# Mutations at the interface of an antibody Fv and a DUF4160 protein

The target is a DUF4160 domain-containing protein from Alphaproteobacteria.

Target sequence: MPTVHRVGRFRFMIYANDHDPAHVHVFCDGREIIINLGETEATIRDIDPGVKRADVREAFRIAVEQREALLSAWRKIDAQRS

Starting Fv: VH: QVQLVQSGAEVKKPGASVKVSCKAFGYDIDTQPIHWVRQAPGQGLEWVGWILLLLDQTNYAQKFQGRVTMTRDTSISTAYMELSRLRSDDTAVYYCARIKLRPTDRDIWGQGTMVTVSS VL: DIQMTQSPSSVSASVGDRVTIACRASESVGSGLNWYQQRPGKAPQLLIYAASTLDSGVPSRFSGSGSGTDFTLTINSLQPEDFATYYCQQTFSTTFTFGGGTKLEIK

In silico complex, binder last:
Amino acid sequence: MPTVHRVGRFRFMIYANDHDPAHVHVFCDGREIIINLGETEATIRDIDPGVKRADVREAFRIAVEQREALLSAWRKIDAQRS
Amino acid sequence: QVQLVQSGAEVKKPGASVKVSCKAFGYDIDTQPIHWVRQAPGQGLEWVGWILLLLDQTNYAQKFQGRVTMTRDTSISTAYMELSRLRSDDTAVYYCARIKLRPTDRDIWGQGTMVTVSS
Amino acid sequence: DIQMTQSPSSVSASVGDRVTIACRASESVGSGLNWYQQRPGKAPQLLIYAASTLDSGVPSRFSGSGSGTDFTLTINSLQPEDFATYYCQQTFSTTFTFGGGTKLEIK
């Protein structure tokens, strides 16, 4: 559902129906990168075909930099699931 | 068309290391995670780990932590899996694969590489 | 690592039978589950991803159901080519563990 973070062309989204492990959907130019946030470090989970290499690198860099903020948003949304 | 081609069979002694290669054709191996899966004779499938070549990002099954290293050479579209301190129970066919998670993914498996560890 | 338990470990059945294979995860994997078919000497072939979505080209007699911890692969009206070993694999976590396999044999 909502964009929880926006940096330039990237929209970082957390869906209400997602579950553990904590992850974020990063949307850019109609394509998606899925990043696991992890307890200590972020890792790539999946990348749509055709995502530019530079966009993968930049999305991941932002996710690493913003990991704790994104995890906080994840936990808030996760706590709202009944 | 799109395929993953692996290096040939290996025979090793206990204590040695083996390095298996996985080369992609018609497929951008750099931006998709590549998994390694093994299967001992007469046994089930066992997930070893994955590598994302672009970022040199790896994740290994706990059983293999400290013995497996996954690397790449992006200039030749190739992923590698190296397993060290080999034991006889490491005898298996080793596959590289792209595993499908979503409709936009493709499920692609290499032909497998037999690694035999015997004295 | 999430443990995946398949049952039964083997099953004998006849052409035309309906067979169900169960897979249980040690913790919730949501819908992150693949089913594979493997014939002797061959690499595994994907049947179902995301618990219930049939991969392109897979016959409609195969179906998957379940979410969370309990999953089922069903084969309606078995054909001779279906005698193989079947594996579930969770694709939810950061490690991608397989079940122990179920060998489907002709009666």

All structures and binding outcomes here are computer predictions, not measurements.

## The CDR3 loops and neighboring contacts

The first variant changes F to Y at light-chain position 96 (numbering each chain sequentially), where the phenylalanine grazes target R45. It ranks worse than the starting design, which remains the current lead. No reliable pose emerges, but the added hydroxyl may be hard to accommodate here.

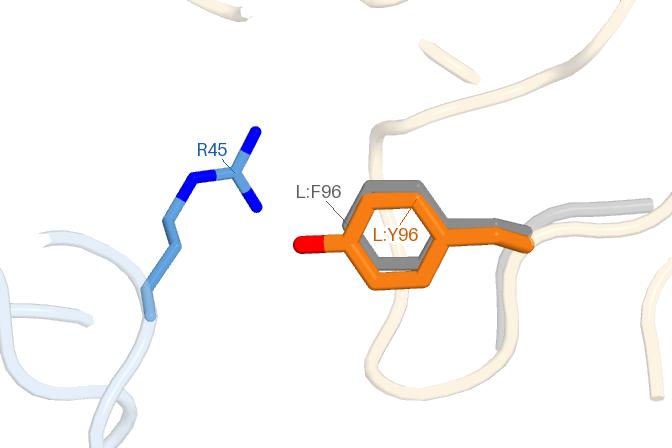
F to Y at light-chain position 96 near target R45, with the old side chain gray, the new one orange and the target blue. The close-ups each come from a single predicted structure, whose polar contacts are dashed; the text counts only contacts that most of the models share.

Next, L to H at heavy-chain position 101 accompanies F to D at light-chain position 96. The leucine rests against target R45 and D46, and the phenylalanine skims R45. Predicted affinity falls sharply. The pose is uncertain, though making both side chains polar plausibly strips nonpolar cover from this target strand.

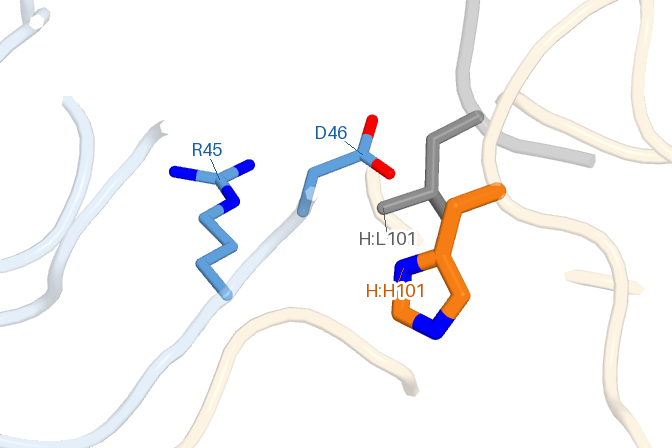
L to H at heavy-chain position 101, with target R45 and D46.

Another variant combines D to S at heavy-chain position 28, L to V at heavy-chain position 101 and S to T at light-chain position 93. The original residues respectively form a salt bridge with target R53, lie against R45 and D46, and hydrogen-bond to R45 through the backbone. The variant ranks far worse and cannot be placed confidently. Valine may be too short to reach the strand, but its effect is not isolated.

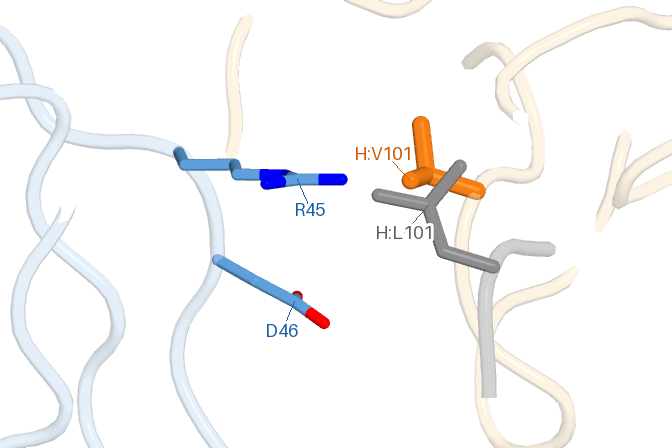
L to V at heavy-chain position 101, with target R45 and D46.

D to W at heavy-chain position 30 is paired with F to Y at light-chain position 92. The aspartate forms a salt bridge with target R53; the phenylalanine covers target H19, D20 and P21, its backbone hydrogen-bonding to R45. The pair is predicted to bind far worse. With no dependable structure, crowding by tryptophan is only a possible explanation.

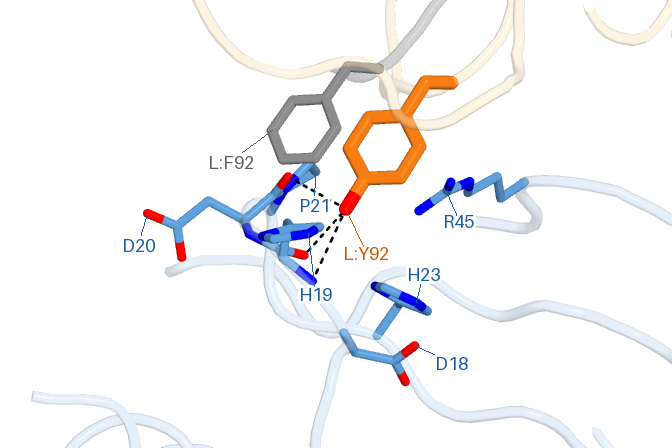
F to Y at light-chain position 92, with target H19, D20, P21 and R45.

## The target's I44–I47 strand and adjoining helix

In the heavy chain, Q to M at position 32 comes with L to Y at position 54. The glutamine hydrogen-bonds to the backbone of target I47, and the leucine sits against helix residues R53, V56 and R57. The combination is predicted to be very harmful, and its pose is unresolved. Methionine cannot replace that hydrogen bond, and tyrosine may crowd the helix.

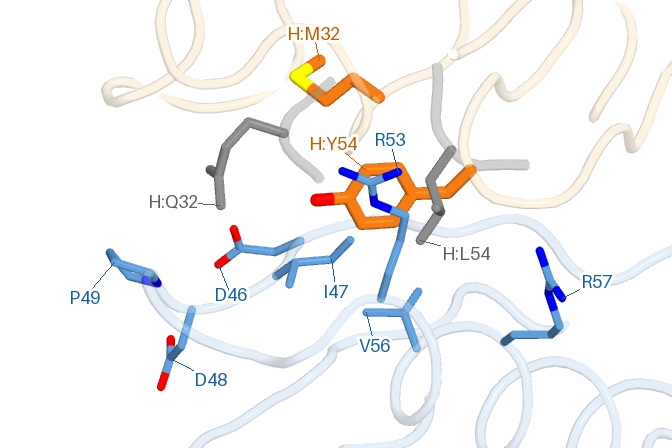
Q to M at heavy-chain position 32 and L to Y at 54, with target I47, R53, V56 and R57.

P to H at heavy-chain position 33 comes with G to E at light-chain position 32. The proline brushes target R45 and D46, while the glycine has no consistent contact. This variant ranks far better and becomes the current lead. Heavy-chain H33 hydrogen-bonds to the backbone of target I44 and lies against I44 and R45, while light-chain E32 forms a salt bridge with R45. Elsewhere, heavy-chain T31 and R102 gain packing with target I47 and D46 respectively, and heavy-chain Q32 loses its bond to I47. Surrounding R45 with a ring and an opposite charge probably helps, although neither mutation is tested alone.

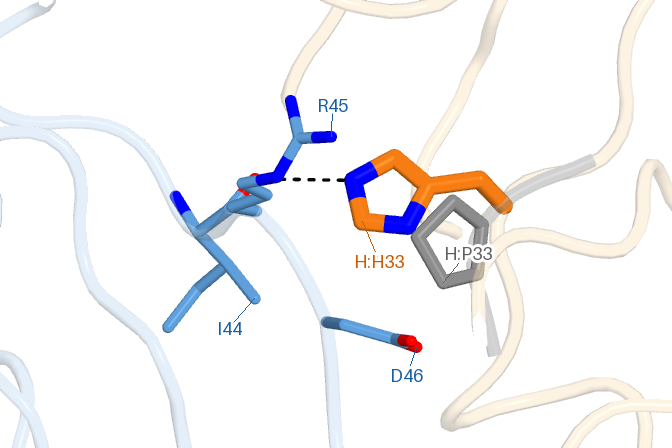
P to H at heavy-chain position 33, with target I44, R45 and D46.

On this lead, Q to M at heavy-chain position 57 joins R to V at heavy-chain position 102. The glutamine contacts target T43 and F60 and hydrogen-bonds to the I44 backbone; the arginine touches target I34 and forms salt bridges with target E32, D46 and D48. Predicted affinity drops steeply. The new contacts are uncertain, but removing a positive charge from this acidic patch is a likely cause.

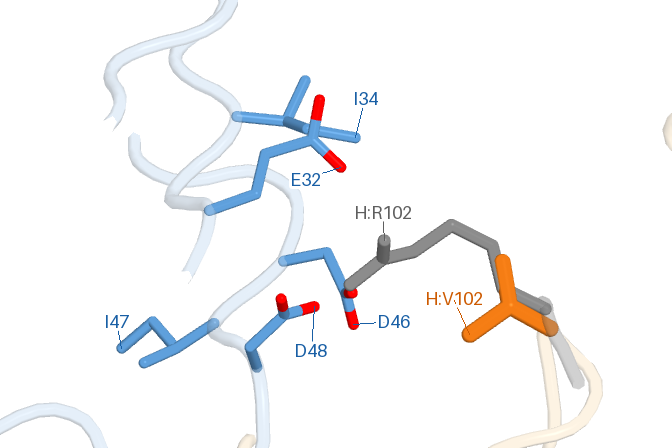
R to V at heavy-chain position 102, with target E32, I34, D46 and D48.

The next mutations are D to K at heavy-chain position 30 and S to Y at light-chain position 93. The aspartate pairs with target R53, and the serine now only grazes target R45. The variant ranks far worse, with no trustworthy pose. Lysine may repel R53, or tyrosine may be too large for its site.

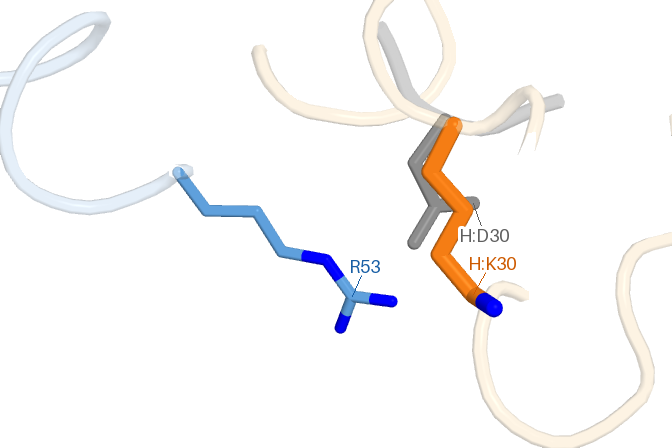
D to K at heavy-chain position 30, with target R53.

D to N at heavy-chain position 105 replaces an aspartate lying close to target D46. Predicted affinity rises, and this variant becomes the current lead. The asparagine makes only glancing contact with target D46, I47 and P49, so the gain probably comes from relieving repulsion between negative charges.

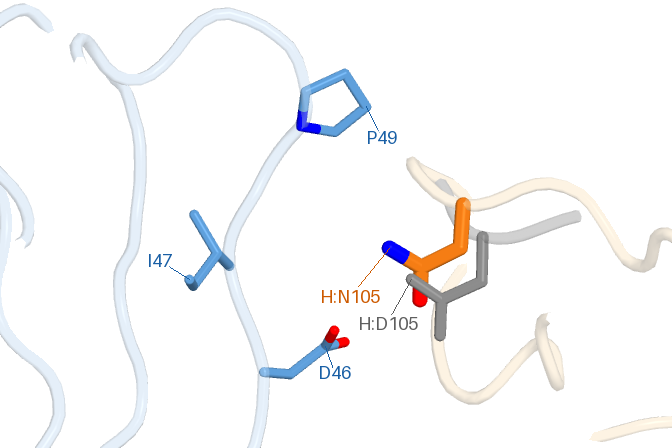
D to N at heavy-chain position 105, with target D46, I47 and P49.

## The rim and the I44–F60 patch

D to E at heavy-chain position 28 is combined with F to Y at light-chain position 92. The aspartate pairs with target R53, while the phenylalanine covers target D20 and P21 and hydrogen-bonds to R45 through its backbone. The ranking is about the same, and the current lead stays. The salt bridge and ring packing persist, as suits such conservative changes, though the backbone bond disappears. This tolerance points toward tryptophan as the earlier problem, albeit in a different background.

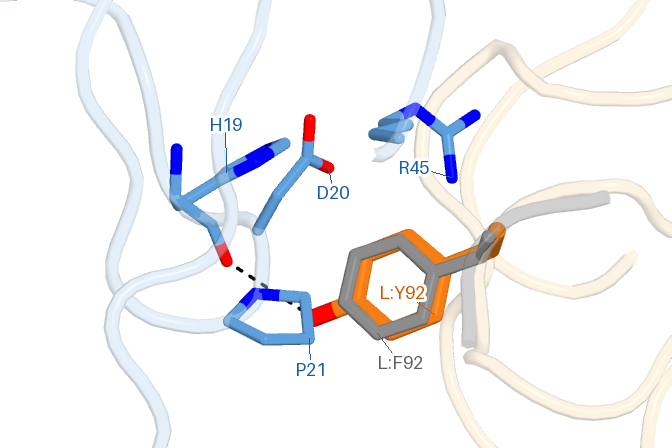
F to Y at light-chain position 92, with target H19, D20, P21 and R45.

In the heavy chain, D to A at position 30 accompanies L to Q at position 55. The aspartate pairs with target R53, and the leucine covers target I44 and F60. Together they are predicted to be harmless but are not kept. Alanine still rests against R53, while glutamine only skims I44, R57 and F60, suggesting that neither the salt bridge nor the leucine is essential.

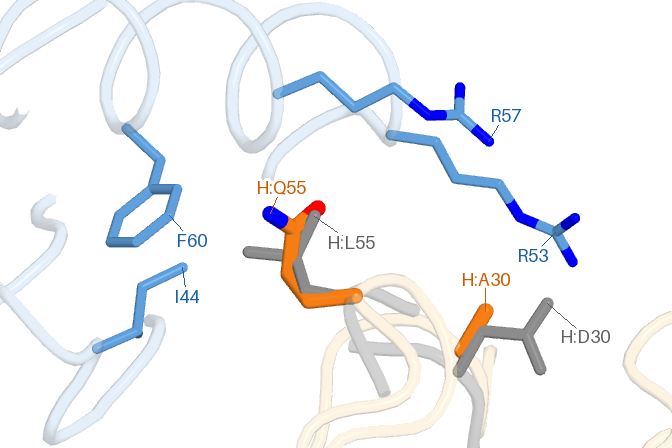
D to A at heavy-chain position 30 and L to Q at 55, with target I44, R53, R57 and F60.

T to V at heavy-chain position 31 alters a residue touching target I47 and R53. Predicted affinity holds steady, leaving the current lead in place. The similarly shaped valine retains the R53 contact, so the hydroxyl apparently contributes little.

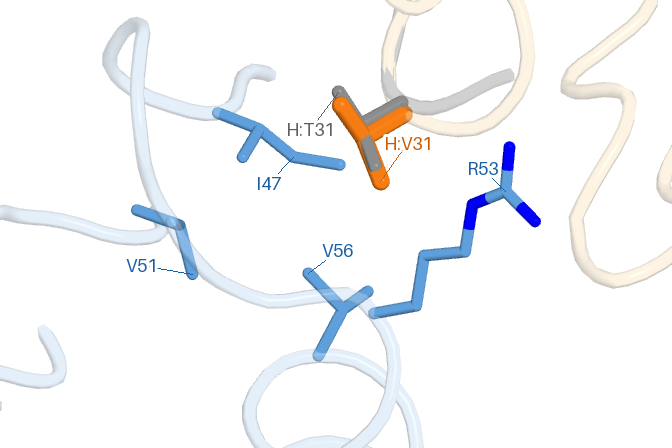
T to V at heavy-chain position 31, with target I47, V51, R53 and V56.

Another heavy-chain variant carries D to E at position 28, L to Y at 52 and L to D at 55. The original aspartate pairs with target R53, both leucines touch target I44, and the second also reaches F60. It is predicted to bind far worse. Glutamate keeps the salt bridge and tyrosine meets I44 and I47, but heavy-chain D55 has no stable contact and heavy-chain T31 leaves I47. A charge beside the hydrophobic patch is a plausible cause, though tyrosine's bulk may contribute.

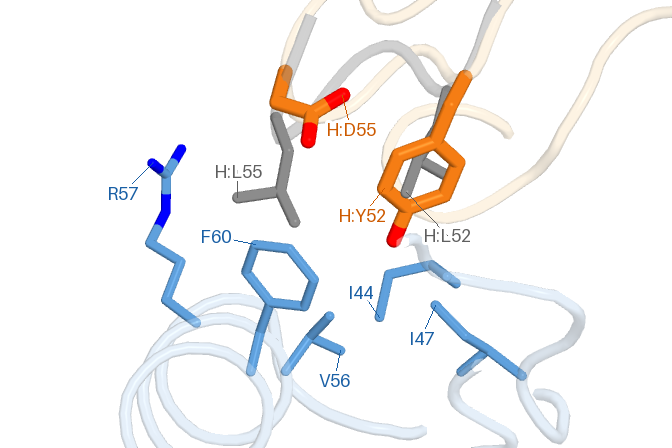
L to Y at heavy-chain position 52 and L to D at 55, with target I44, I47 and F60.

Q to L at heavy-chain position 57 is tested with T to K at light-chain position 91. The glutamine now only brushes target T43, I44 and F60, and the threonine's backbone hydrogen-bonds to target R45. The variant ranks about level with the current lead and is not retained. Leucine settles against I44 and F60, and lysine preserves the backbone bond. Heavy-chain T31 and L101 lose packing with target I47 and R45 respectively, perhaps offsetting any gain.

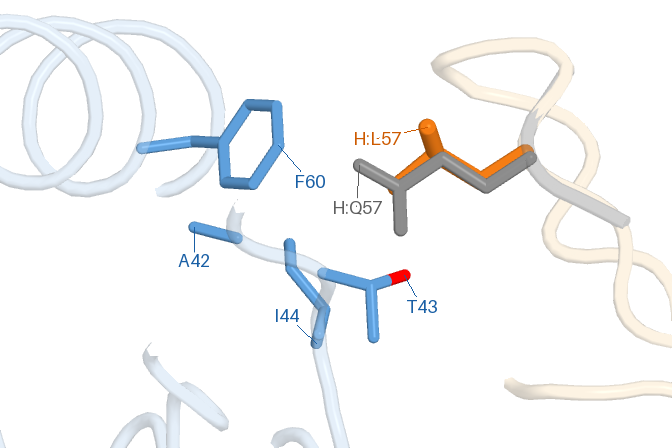
Q to L at heavy-chain position 57, with target T43, I44 and F60.

## The strand and the D48–P49 loop

H to I at heavy-chain position 33 is paired with T to D at light-chain position 91. The histidine hydrogen-bonds to the target I44 backbone and lies against I44 and R45; the threonine's backbone bonds to R45. Predicted affinity falls a long way. Aspartate keeps the backbone bond, but isoleucine retains only the R45 packing, and heavy-chain T104 loses its hold on target D48. Losing histidine's hydrogen bond probably matters, although the added negative charge could too.

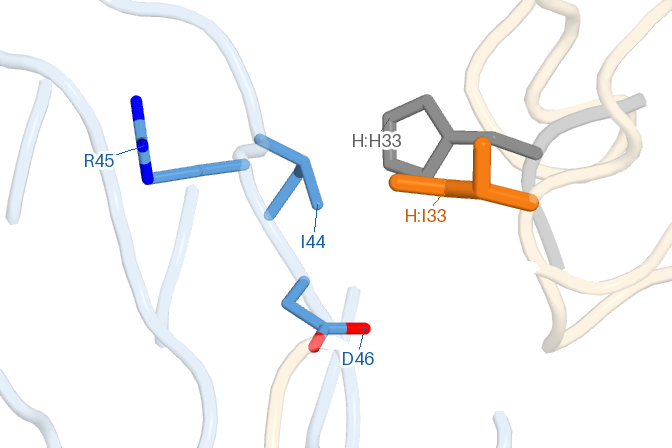
H to I at heavy-chain position 33, with target I44, R45 and D46.

In the heavy chain, D to Q at position 28 joins N to H at position 105. The aspartate pairs with target R53, and the asparagine grazes target D46, I47 and P49. Predicted binding is essentially unchanged, so the current lead stands. Glutamine hardly reaches R53, whereas histidine hydrogen-bonds to the I47 backbone and rests on P49. These effects may cancel, or both may be small.

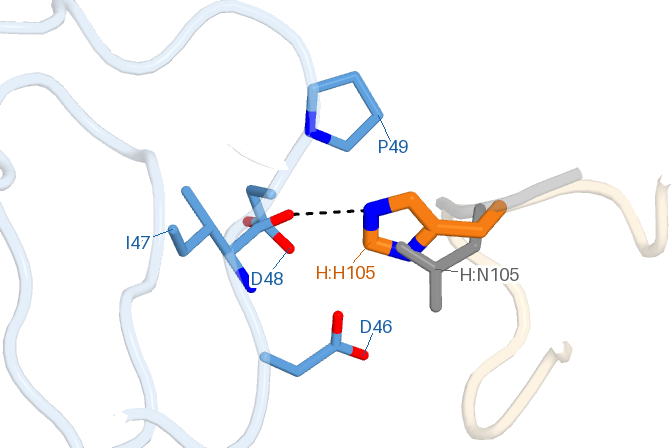
N to H at heavy-chain position 105, with target D46, I47, D48 and P49.

D to A at heavy-chain position 30, T to R at heavy-chain position 104 and G to S at light-chain position 30 come together. The aspartate pairs with target R53, the threonine touches and hydrogen-bonds to target D48, and the glycine has no lasting contact. The variant is predicted to bind better and becomes the current lead. Arginine forms a salt bridge with D48, hydrogen-bonds to the backbone of target G30 and lies against P49. Serine meets target H19, and alanine stays against R53. Extra positive charge at the acidic patch is a likely benefit, but the individual contributions are unresolved.

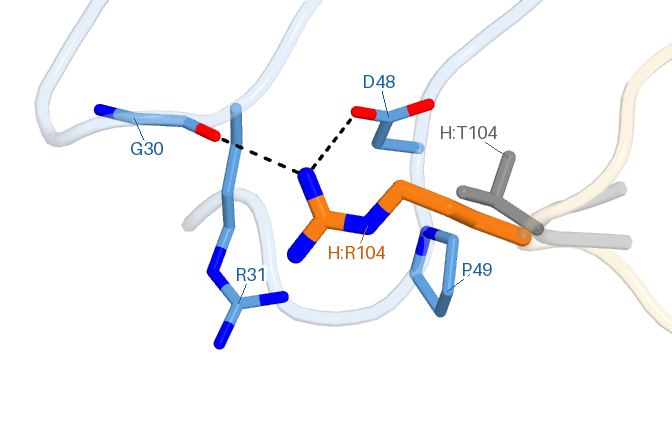
T to R at heavy-chain position 104, with target G30, R31, D48 and P49.

## The interface as a whole

This last lead is the best overall and ranks far better than the start, with a confidently modelled interface. It carries heavy-chain A30, H33, R104 and N105, plus light-chain S30 and E32.

Final Fv: VH: QVQLVQSGAEVKKPGASVKVSCKAFGYDIATQHIHWVRQAPGQGLEWVGWILLLLDQTNYAQKFQGRVTMTRDTSISTAYMELSRLRSDDTAVYYCARIKLRPRNRDIWGQGTMVTVSS VL: DIQMTQSPSSVSASVGDRVTIACRASESVSSELNWYQQRPGKAPQLLIYAASTLDSGVPSRFSGSGSGTDFTLTINSLQPEDFATYYCQQTFSTTFTFGGGTKLEIK

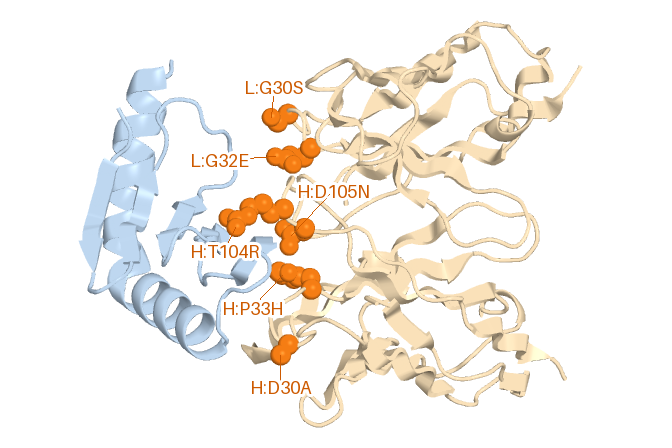
The final complex, with the target pale blue, the binder pale orange and side chains that differ from the start as orange spheres.

The predictions favor a binder that follows the target's I44–I47 strand and matches the charges around it. Heavy-chain Q32, H33, Q57 and N105 supply polar side chains that hydrogen-bond to the strand's backbone. Target R45 is flanked by heavy-chain H33 and L101 and by an acid at light-chain position 32. The target's acidic E32, D46 and D48 suit arginines at heavy-chain positions 98, 102 and 104, with a neutral residue at 105.

Around this core, the favored design has heavy-chain leucines 52, 54 and 55 over target I44 and the helix, and an aromatic ring at light-chain position 92 over target D20 and P21. Individual salt bridges to target R53 appear dispensable.

The predictions disfavor aspartate at heavy-chain position 105 and tyrosine at light-chain position 96. On the weaker evidence of combined mutations, they also argue against replacing heavy-chain H33, L101 or R102, and against placing tryptophan or lysine at heavy-chain position 30, tyrosine at 52 or 54, or an acid at 55.